Mutating an antibody Fv against a DUF488 family protein

The target was a DUF488 family protein from a Chloroflexota bacterium, with this sequence: MASASIGPGLHSVIRHASVYELERDSEIDGLRVLIMRLWPRGVRRERVDVWLKDAAPSRELLDEYNHAGLTWQEFERRYRAEIVEQRPHVLEQLKALEREHGSLILLCHERIPPSEYCHRLTLAALLSSAT

The starting antibody Fv was: VH: QVQLVQSGAEVKKPGASVKVSCKASGYTFTDYPMNWVRQAPGQGLEWIGWIKVYSGNTKYNEKFKGRVTMTRDTSISTAYMELSRLRSDDTAVYYCATFIPSGEEEYFYWGQGTLVTVSS VL: DIQMTQSPSSLSASVGDRVTITCKASQNIMNHLAWFQQKPGKAPKALIYSASSLESGVPSRFSGSGSGTDFTLTISSLQPEDFATYYCQQYLILPTTFGQGTKLEIK

The predicted pose of the binder on its target:
């Protein structure tokens, strides 16, 4: 039970959630970044601070996952490659936002459970390991 | 069809207050923040602030903090902006505006504007 | 605050001309840039969102490009109804900010 002292250069916390699971009155400290290509149905605009469509999986990858039997492991590996190799600018942008705002909350629509995994977990891991 | 209809032009003296209304239709009013933007004659656009219509929470441009109050009445789908202690350089057209995302698309809707003239 | 600087501040052109207007952000705004057209006495009208996506109902002669800090609005063949003032806006971080405008006049 220790509260760390906050000062210049203190590293931030990366969090993630379903956009449907955030409670209005218990808003978590952090910049809310929606990482979906499509705006999720029924979500009020005020629940999102930044809509970063480029952080979403490609249409092709999502189609393969949803319709062609890709496993989560295969999906995650390819999503990681999309971010790291094809769109490295996304990580740079997210790091800049984290530095400016202290912490981020990565949002997509999947609830966990019952959805086993969401690309927000992969992206959070990438951000935590990057230098 | 989204529409934002503002109250009519106003003439005020320095030191007075003005309250501009913006009635929304064609979308779920409580789902989207309402922005207020002004434009002085011959000048560019300046963001005044916004109100999160569902919660009522506001954020104001520092230039106007202490002089601006934004409210809404959800029962009549109407947002309000009140500016107090008016000065002659507050003469401007005041717009309400909202941003509506749908699918991959992003829509910006503006009211027709309300001219506020501040003169002695 | 993020400053948006447009160039040029005014421009004279003839019908049929290709026109280019630029907008520079003081820091990286990714693709969170919109372009607006405003005619005298009227509210601004959105043309482009997300730097390069055309709003519904906007003629295809309008196009946008760029990301990060440098952005361009292009009108490929100027029409009489295009003489107006054009603004860029960043909408990544509050306060949302606008360029100072580019007035496009008939030559």
């Amino acid at each position: 039970m220790a509260s760390a002292s906050i000062g210049p250069g203190l590293h931030s916390v990366i969090r993630h959630a379903s956009v449907y699971e955030l409670e209005r009155d218990s808003e978590i400290d952090g910049l809310r970044v929606l990482i979906m290509r499509l705006w999720p149905r029924g979500v009020r605009r005020e629940r999102v601070d930044v809509w970063l469509k480029d952080a979403a999986p490609s249409r092709e990858l999502l189609d393969e996952y949803n319709h062609a039997g890709l496993t989560w492991q295969e999906f995650e590996r390819r999503y990681r490659a999309e971010i790291v190799e094809q769109r490295p600018h996304v990580l740079e942008q997210l790091k800049a936002l984290e530095r400016e705002h202290g912490s981020l909350i990565l949002l997509c629509h999947e609830r966990i459970p019952p959805s086993e995994y969401c690309h927000r977990l992969t992206l959070a891991a990438l951000l935590s390991s990057a230098t | 069809q989204v529409q934002l209809v503002q109250s009519g032009a106003e003439v005020k003296k320095p030191g007075a207050s003005v309250k501009v209304s913006c009635k929304a239709s064609g979308y779920t009013f409580t789902d989207y923040p309402m922005n207020w933007v002004r434009q002085a004659p011959g000048q560019g656009l300046e963001w005044i602030g916004w109100i999160k219509v569902y919660s009522g929470n506001t954020k104001y441009n520092e230039k106007f903090k202490g002089r601006v109050t934004m409210t809404r009445d959800t029962s009549i789908s109407t947002a309000y902006m009140e500016l107090s202690r008016l000065r002659s350089d507050d003469t401007a057209v005041y717009y309400c505006a909202t941003f509506i995302p749908s699918g991959e698309e992003e829509y910006f809707y503006w009211g027709q504007g309300t001219l506020v003239t501040v003169s002695s | 605050d993020i400053q948006m600087t447009q160039s040029p501040s005014s421009l004279s052109a003839s019908v049929g001309d290709r026109v280019t207007i630029t907008c520079k952000a003081s820091q990286n705004i990714m693709n969170h840039l919109a372009w607006f057209q405003q005619k005298p006495g009227k509210a601004p009208k959105a043309l482009i969102y997300s730097a390069s996506s055309l709003e519904s109902g906007v003629p295809s002669r309008f196009s946008g490009s760029g990301s990060g800090t440098d952005f361009t609005l292009t009108i490929s063949s100027l029409q009489p109804e295009d003489f107006a003032t054009y603004y860029c806006q960043q909408y990544l971080i509050l306060p949302t900010t606008f360029g100072q405008g580019t007035k496009l006049e008939i030559k």

The target site combined hydrophobic residues, including W39, V50, W51 and L52, with the basic side chains of R44, R45, K53 and R59, and extended to the helix bearing Q93. Numbering ran sequentially along each chain rather than by an antibody scheme. All structures and outcomes came from computation, not experiment.

Set against the starting design, light-chain N28S with S50N was predicted to bind far worse. N28 had grazed target Q93, and S50 had grazed target K53. The mutant could not be placed reliably, and those faint contacts did not explain the loss.

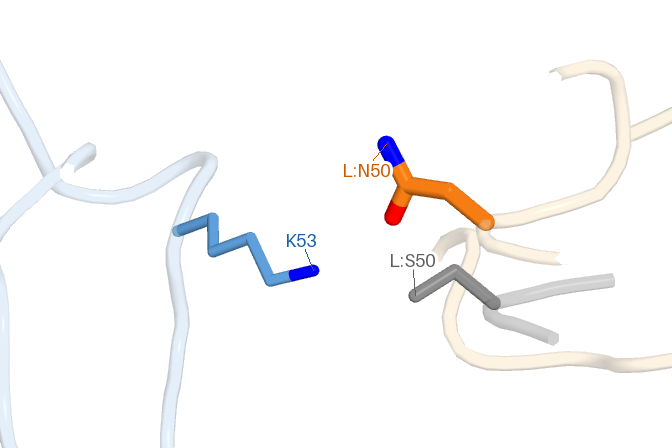
Light-chain S50N near target K53, with the old side chain gray, the new one orange and the target blue. Dashes in these pictures mark polar contacts in a single prediction; only those that persist from model to model count as bonds in the text.

I called heavy-chain D31N with light-chain N31F a big loser for predicted binding. D31 had rested against target R44 and made a backbone hydrogen bond with R45, while light-chain N31 had brushed target D54. No dependable pose emerged. Removing negative charge beside arginines may have hurt, as may the added ring.

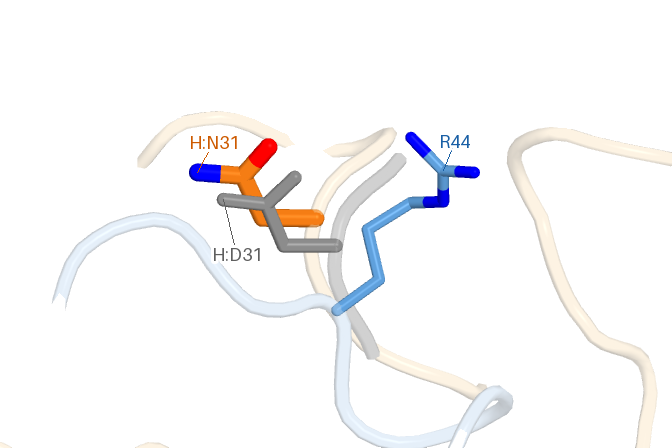
Heavy-chain D31N near target R44, overlaid on the earlier pose.

Introduced together, heavy-chain D31N and light-chain I93T were a large setback for modelled binding. I93 had only skimmed target E100, and the new contacts were uncertain. This second loss with D31N suggested that the acid beside target R44 mattered, though it was never changed alone.

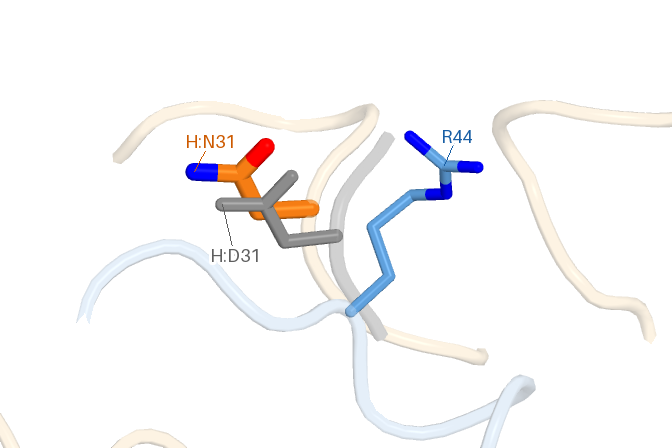
Heavy-chain D31N from this mutant, laid onto the earlier pose beside target R44.

In brief, the prediction for heavy-chain Y32D with P101L was much worse. Y32 had lain against target R45, and P101, in CDR-H3, against W39, R45 and W51. Without a trustworthy pose, I could only infer that lost ring packing or an altered loop shape outweighed any attraction to the new acid.

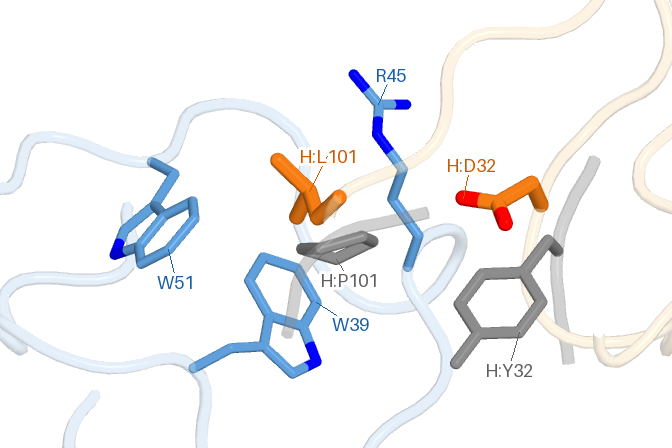
Heavy-chain P101L and Y32D with target W39, R45 and W51.

I next looked at heavy-chain Y54G with light-chain N28T, and the predicted call was sharply reduced binding. Y54 had leaned on target R44, whereas N28 had hardly reached Q93. The pose was unresolved, but glycine plausibly removed a useful surface for the arginine.

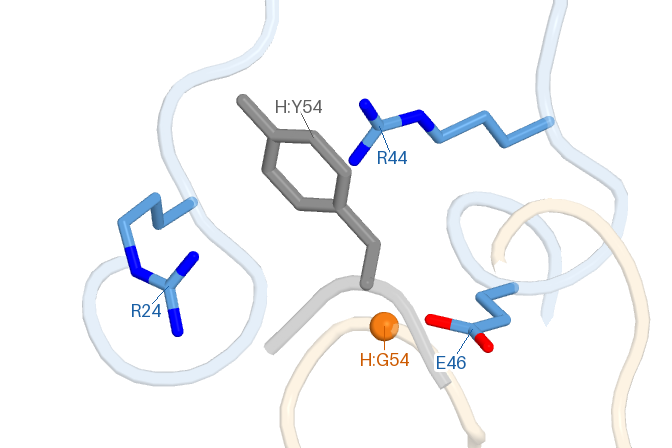
Heavy-chain Y54G with target R24, R44 and E46.

Compared with the running best, heavy-chain Y54N with P101W was far inferior in computed binding. The old residues had packed against target R44 and against W39, R45 and W51, respectively, and the new ones could not be located with confidence. Asparagine offered less surface, and tryptophan may have crowded the space proline had filled.

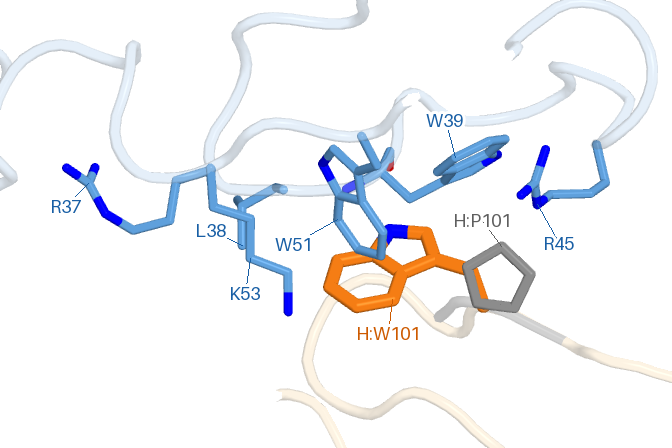
Heavy-chain P101W overlaid on the earlier pose, among target R37, L38, W39, R45, W51 and K53.

I rated heavy-chain P101V with light-chain L92V a loser by a wide predicted margin. It replaced both the proline beside the target tryptophans and the leucine on target V50, and gave no reliable pose. Staying hydrophobic was apparently not enough at one or both positions.

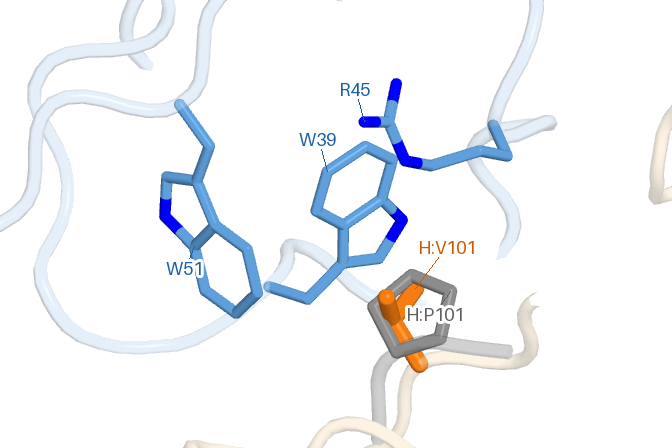
Heavy-chain P101V with target W39, R45 and W51.

In this binder, light-chain M30L with S50V was a major setback for expected binding. M30 had contacted target L52 and Q93, and S50 had sat just within reach of K53. The new arrangement was uncertain, but leucine's shorter reach or the missing hydroxyl could have contributed.

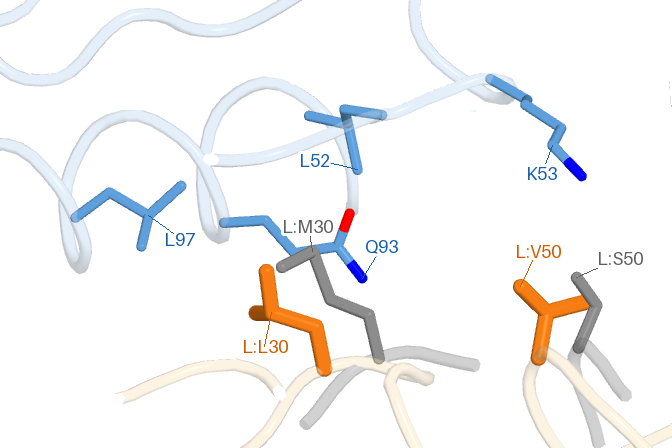
Light-chain M30L and S50V with target L52, K53, Q93 and L97.

My one-word summary of heavy-chain T30I with light-chain S50F, as predicted, was "worse". T30 and S50 had made glancing contact with target R44 and K53, respectively. No pose was convincing, though hydrophobic replacements may have suited these charged neighbours poorly.

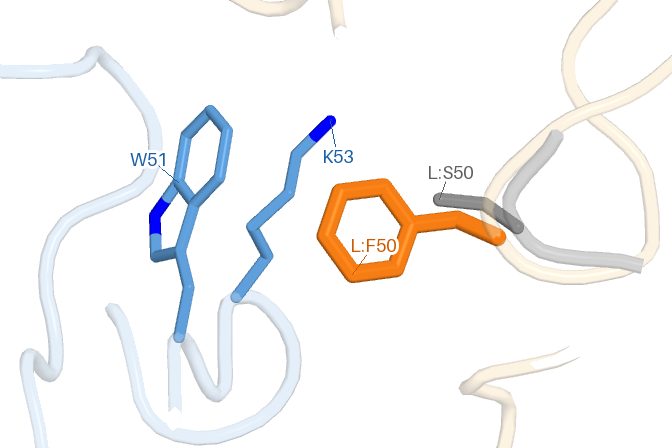
Light-chain S50F with target W51 and K53.

For light-chain N28I with L92K, the predicted call was greatly reduced binding. N28 had been marginal at target Q93, but L92 had covered V50. The model settled on no firm pose, and I suspected that lysine was ill suited to a hydrophobic spot on an already basic surface. The starting design remained the running best.

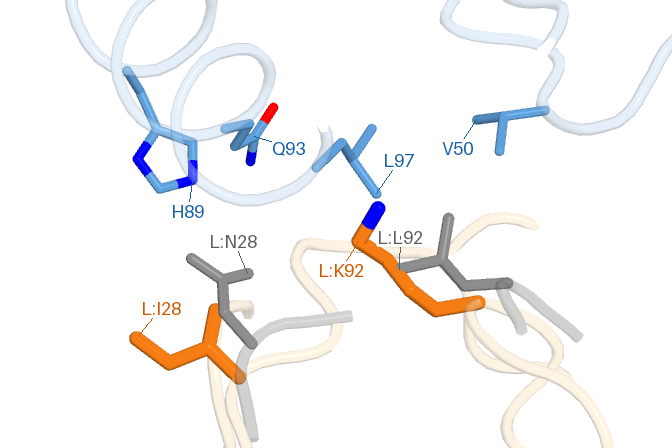
Light-chain L92K and N28I overlaid on the earlier pose, with target V50, H89, Q93 and L97.

Set against the running best, light-chain I93Y with P95S was far superior in predicted binding. Where isoleucine had skimmed target E100, tyrosine packed against V50 and H101 and hydrogen-bonded to H101. Position 95 had no lasting target contact before or after. Light-chain M30 traded target L52 for L97, and target R45 gained contact with light-chain L94 while losing heavy-chain P101. Tyrosine's ring and hydroxyl seemed the likeliest explanation, although P95S might have helped by reshaping CDR-L3. Both mutations were carried forward.

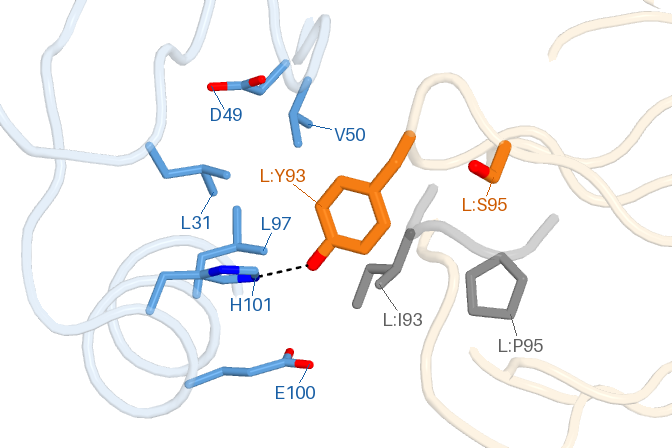
Light-chain I93Y and P95S with target L31, D49, V50, L97, E100 and H101.

I judged heavy-chain P101V with light-chain H32L a big loser in modelled binding against the new running best. Valine kept proline's contacts with target W39 and W51. Leucine lay against W51 and K53 but could not make histidine's hydrogen bond to the W51 backbone. The pose shifted, adding a salt bridge from heavy-chain D31 to target R44 and contacts from heavy-chain P33 and K52 to E46. Meanwhile, heavy-chain E104 lost its backbone hydrogen bond to target K53, and light-chain M30 left Q93 and L97. The gains apparently did not cover the losses, and either mutation could have caused the shift.

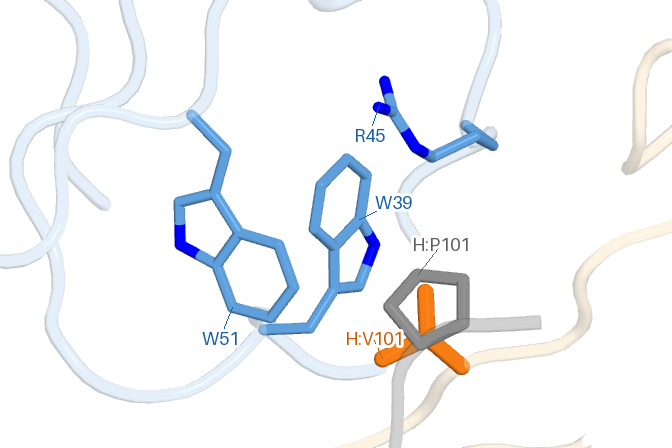
Heavy-chain P101V in this mutant, beside target W39, R45 and W51.

Introduced into the running best, heavy-chain F99L with light-chain M30F improved predicted binding. F30 kept methionine's contacts with target Q93 and L97 and regained L52, suggesting that the broader ring spanned this patch better. L99 gave up phenylalanine's packing against target R45, while heavy-chain Y54, through backbone, and S55 gained hydrogen bonds to E46. I could not divide the credit, and both mutations were kept.

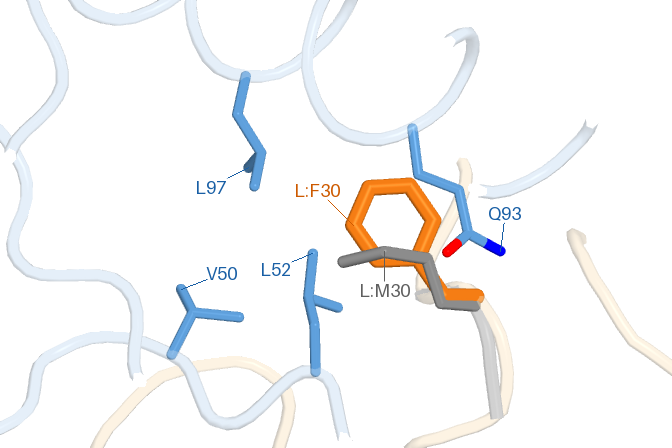
Light-chain M30F with target V50, L52, Q93 and L97.

Put briefly, light-chain S50N with Y93H was predicted to be far worse. S50 had by now been hydrogen-bonded to target K53, which asparagine merely rested against. Y93 had packed against target L31, V50, L97 and H101 and hydrogen-bonded to H101, whereas the smaller histidine only grazed D49, V50 and H101. Light-chain F30 also lost target L52, although heavy-chain D31 regained R44. Lost packing and hydrogen bonds probably both counted.

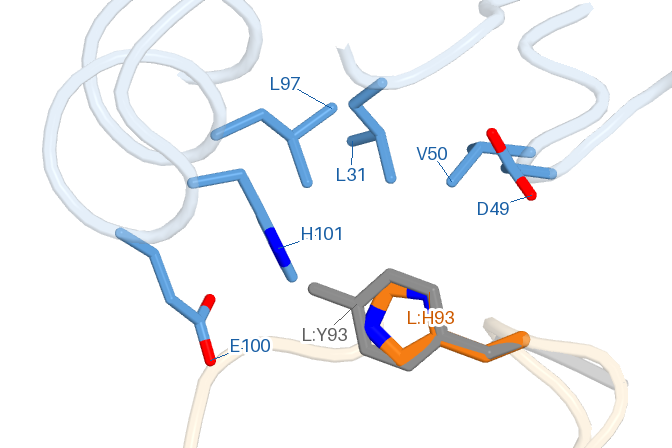
Light-chain Y93H with target L31, D49, V50, L97, E100 and H101.

The best design carried heavy-chain F99L and light-chain M30F, I93Y and P95S. It had a confidently modelled interface and was predicted to bind far better than the start: VH: QVQLVQSGAEVKKPGASVKVSCKASGYTFTDYPMNWVRQAPGQGLEWIGWIKVYSGNTKYNEKFKGRVTMTRDTSISTAYMELSRLRSDDTAVYYCATLIPSGEEEYFYWGQGTLVTVSS VL: DIQMTQSPSSLSASVGDRVTITCKASQNIFNHLAWFQQKPGKAPKALIYSASSLESGVPSRFSGSGSGTDFTLTISSLQPEDFATYYCQQYLYLSTTFGQGTKLEIK

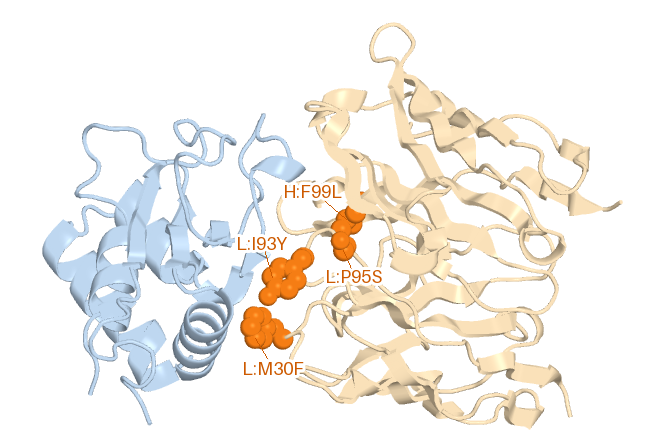
The final complex, with the target pale blue, the binder pale orange and the mutated side chains as orange spheres.

Overall, the predictions favored light-chain aromatics across the target's strands and adjoining helix: phenylalanine at 30 against L52, Q93 and L97, and tyrosine at 93 against L31, V50, L97 and H101. They also favored hydrogen-bonding side chains at light-chain 32 and 50, with histidine meeting the target W51 backbone and serine meeting K53.

In the heavy chain, the favored design kept P101 against target W39 and W51, D31 and Y32 beside R45, and Y54 against R44. Heavy-chain G103 bonded to the W39 backbone, and E104 and E106 formed salt bridges with target R59 and K53, though these positions were never varied.

The predictions disfavored mutants that replaced heavy-chain P101 or light-chain S50, neutralized heavy-chain D31, removed the heavy-chain Y32 or Y54 ring, or shortened or charged light-chain L92. Because every mutation came paired with another, each single-position preference remained an inference.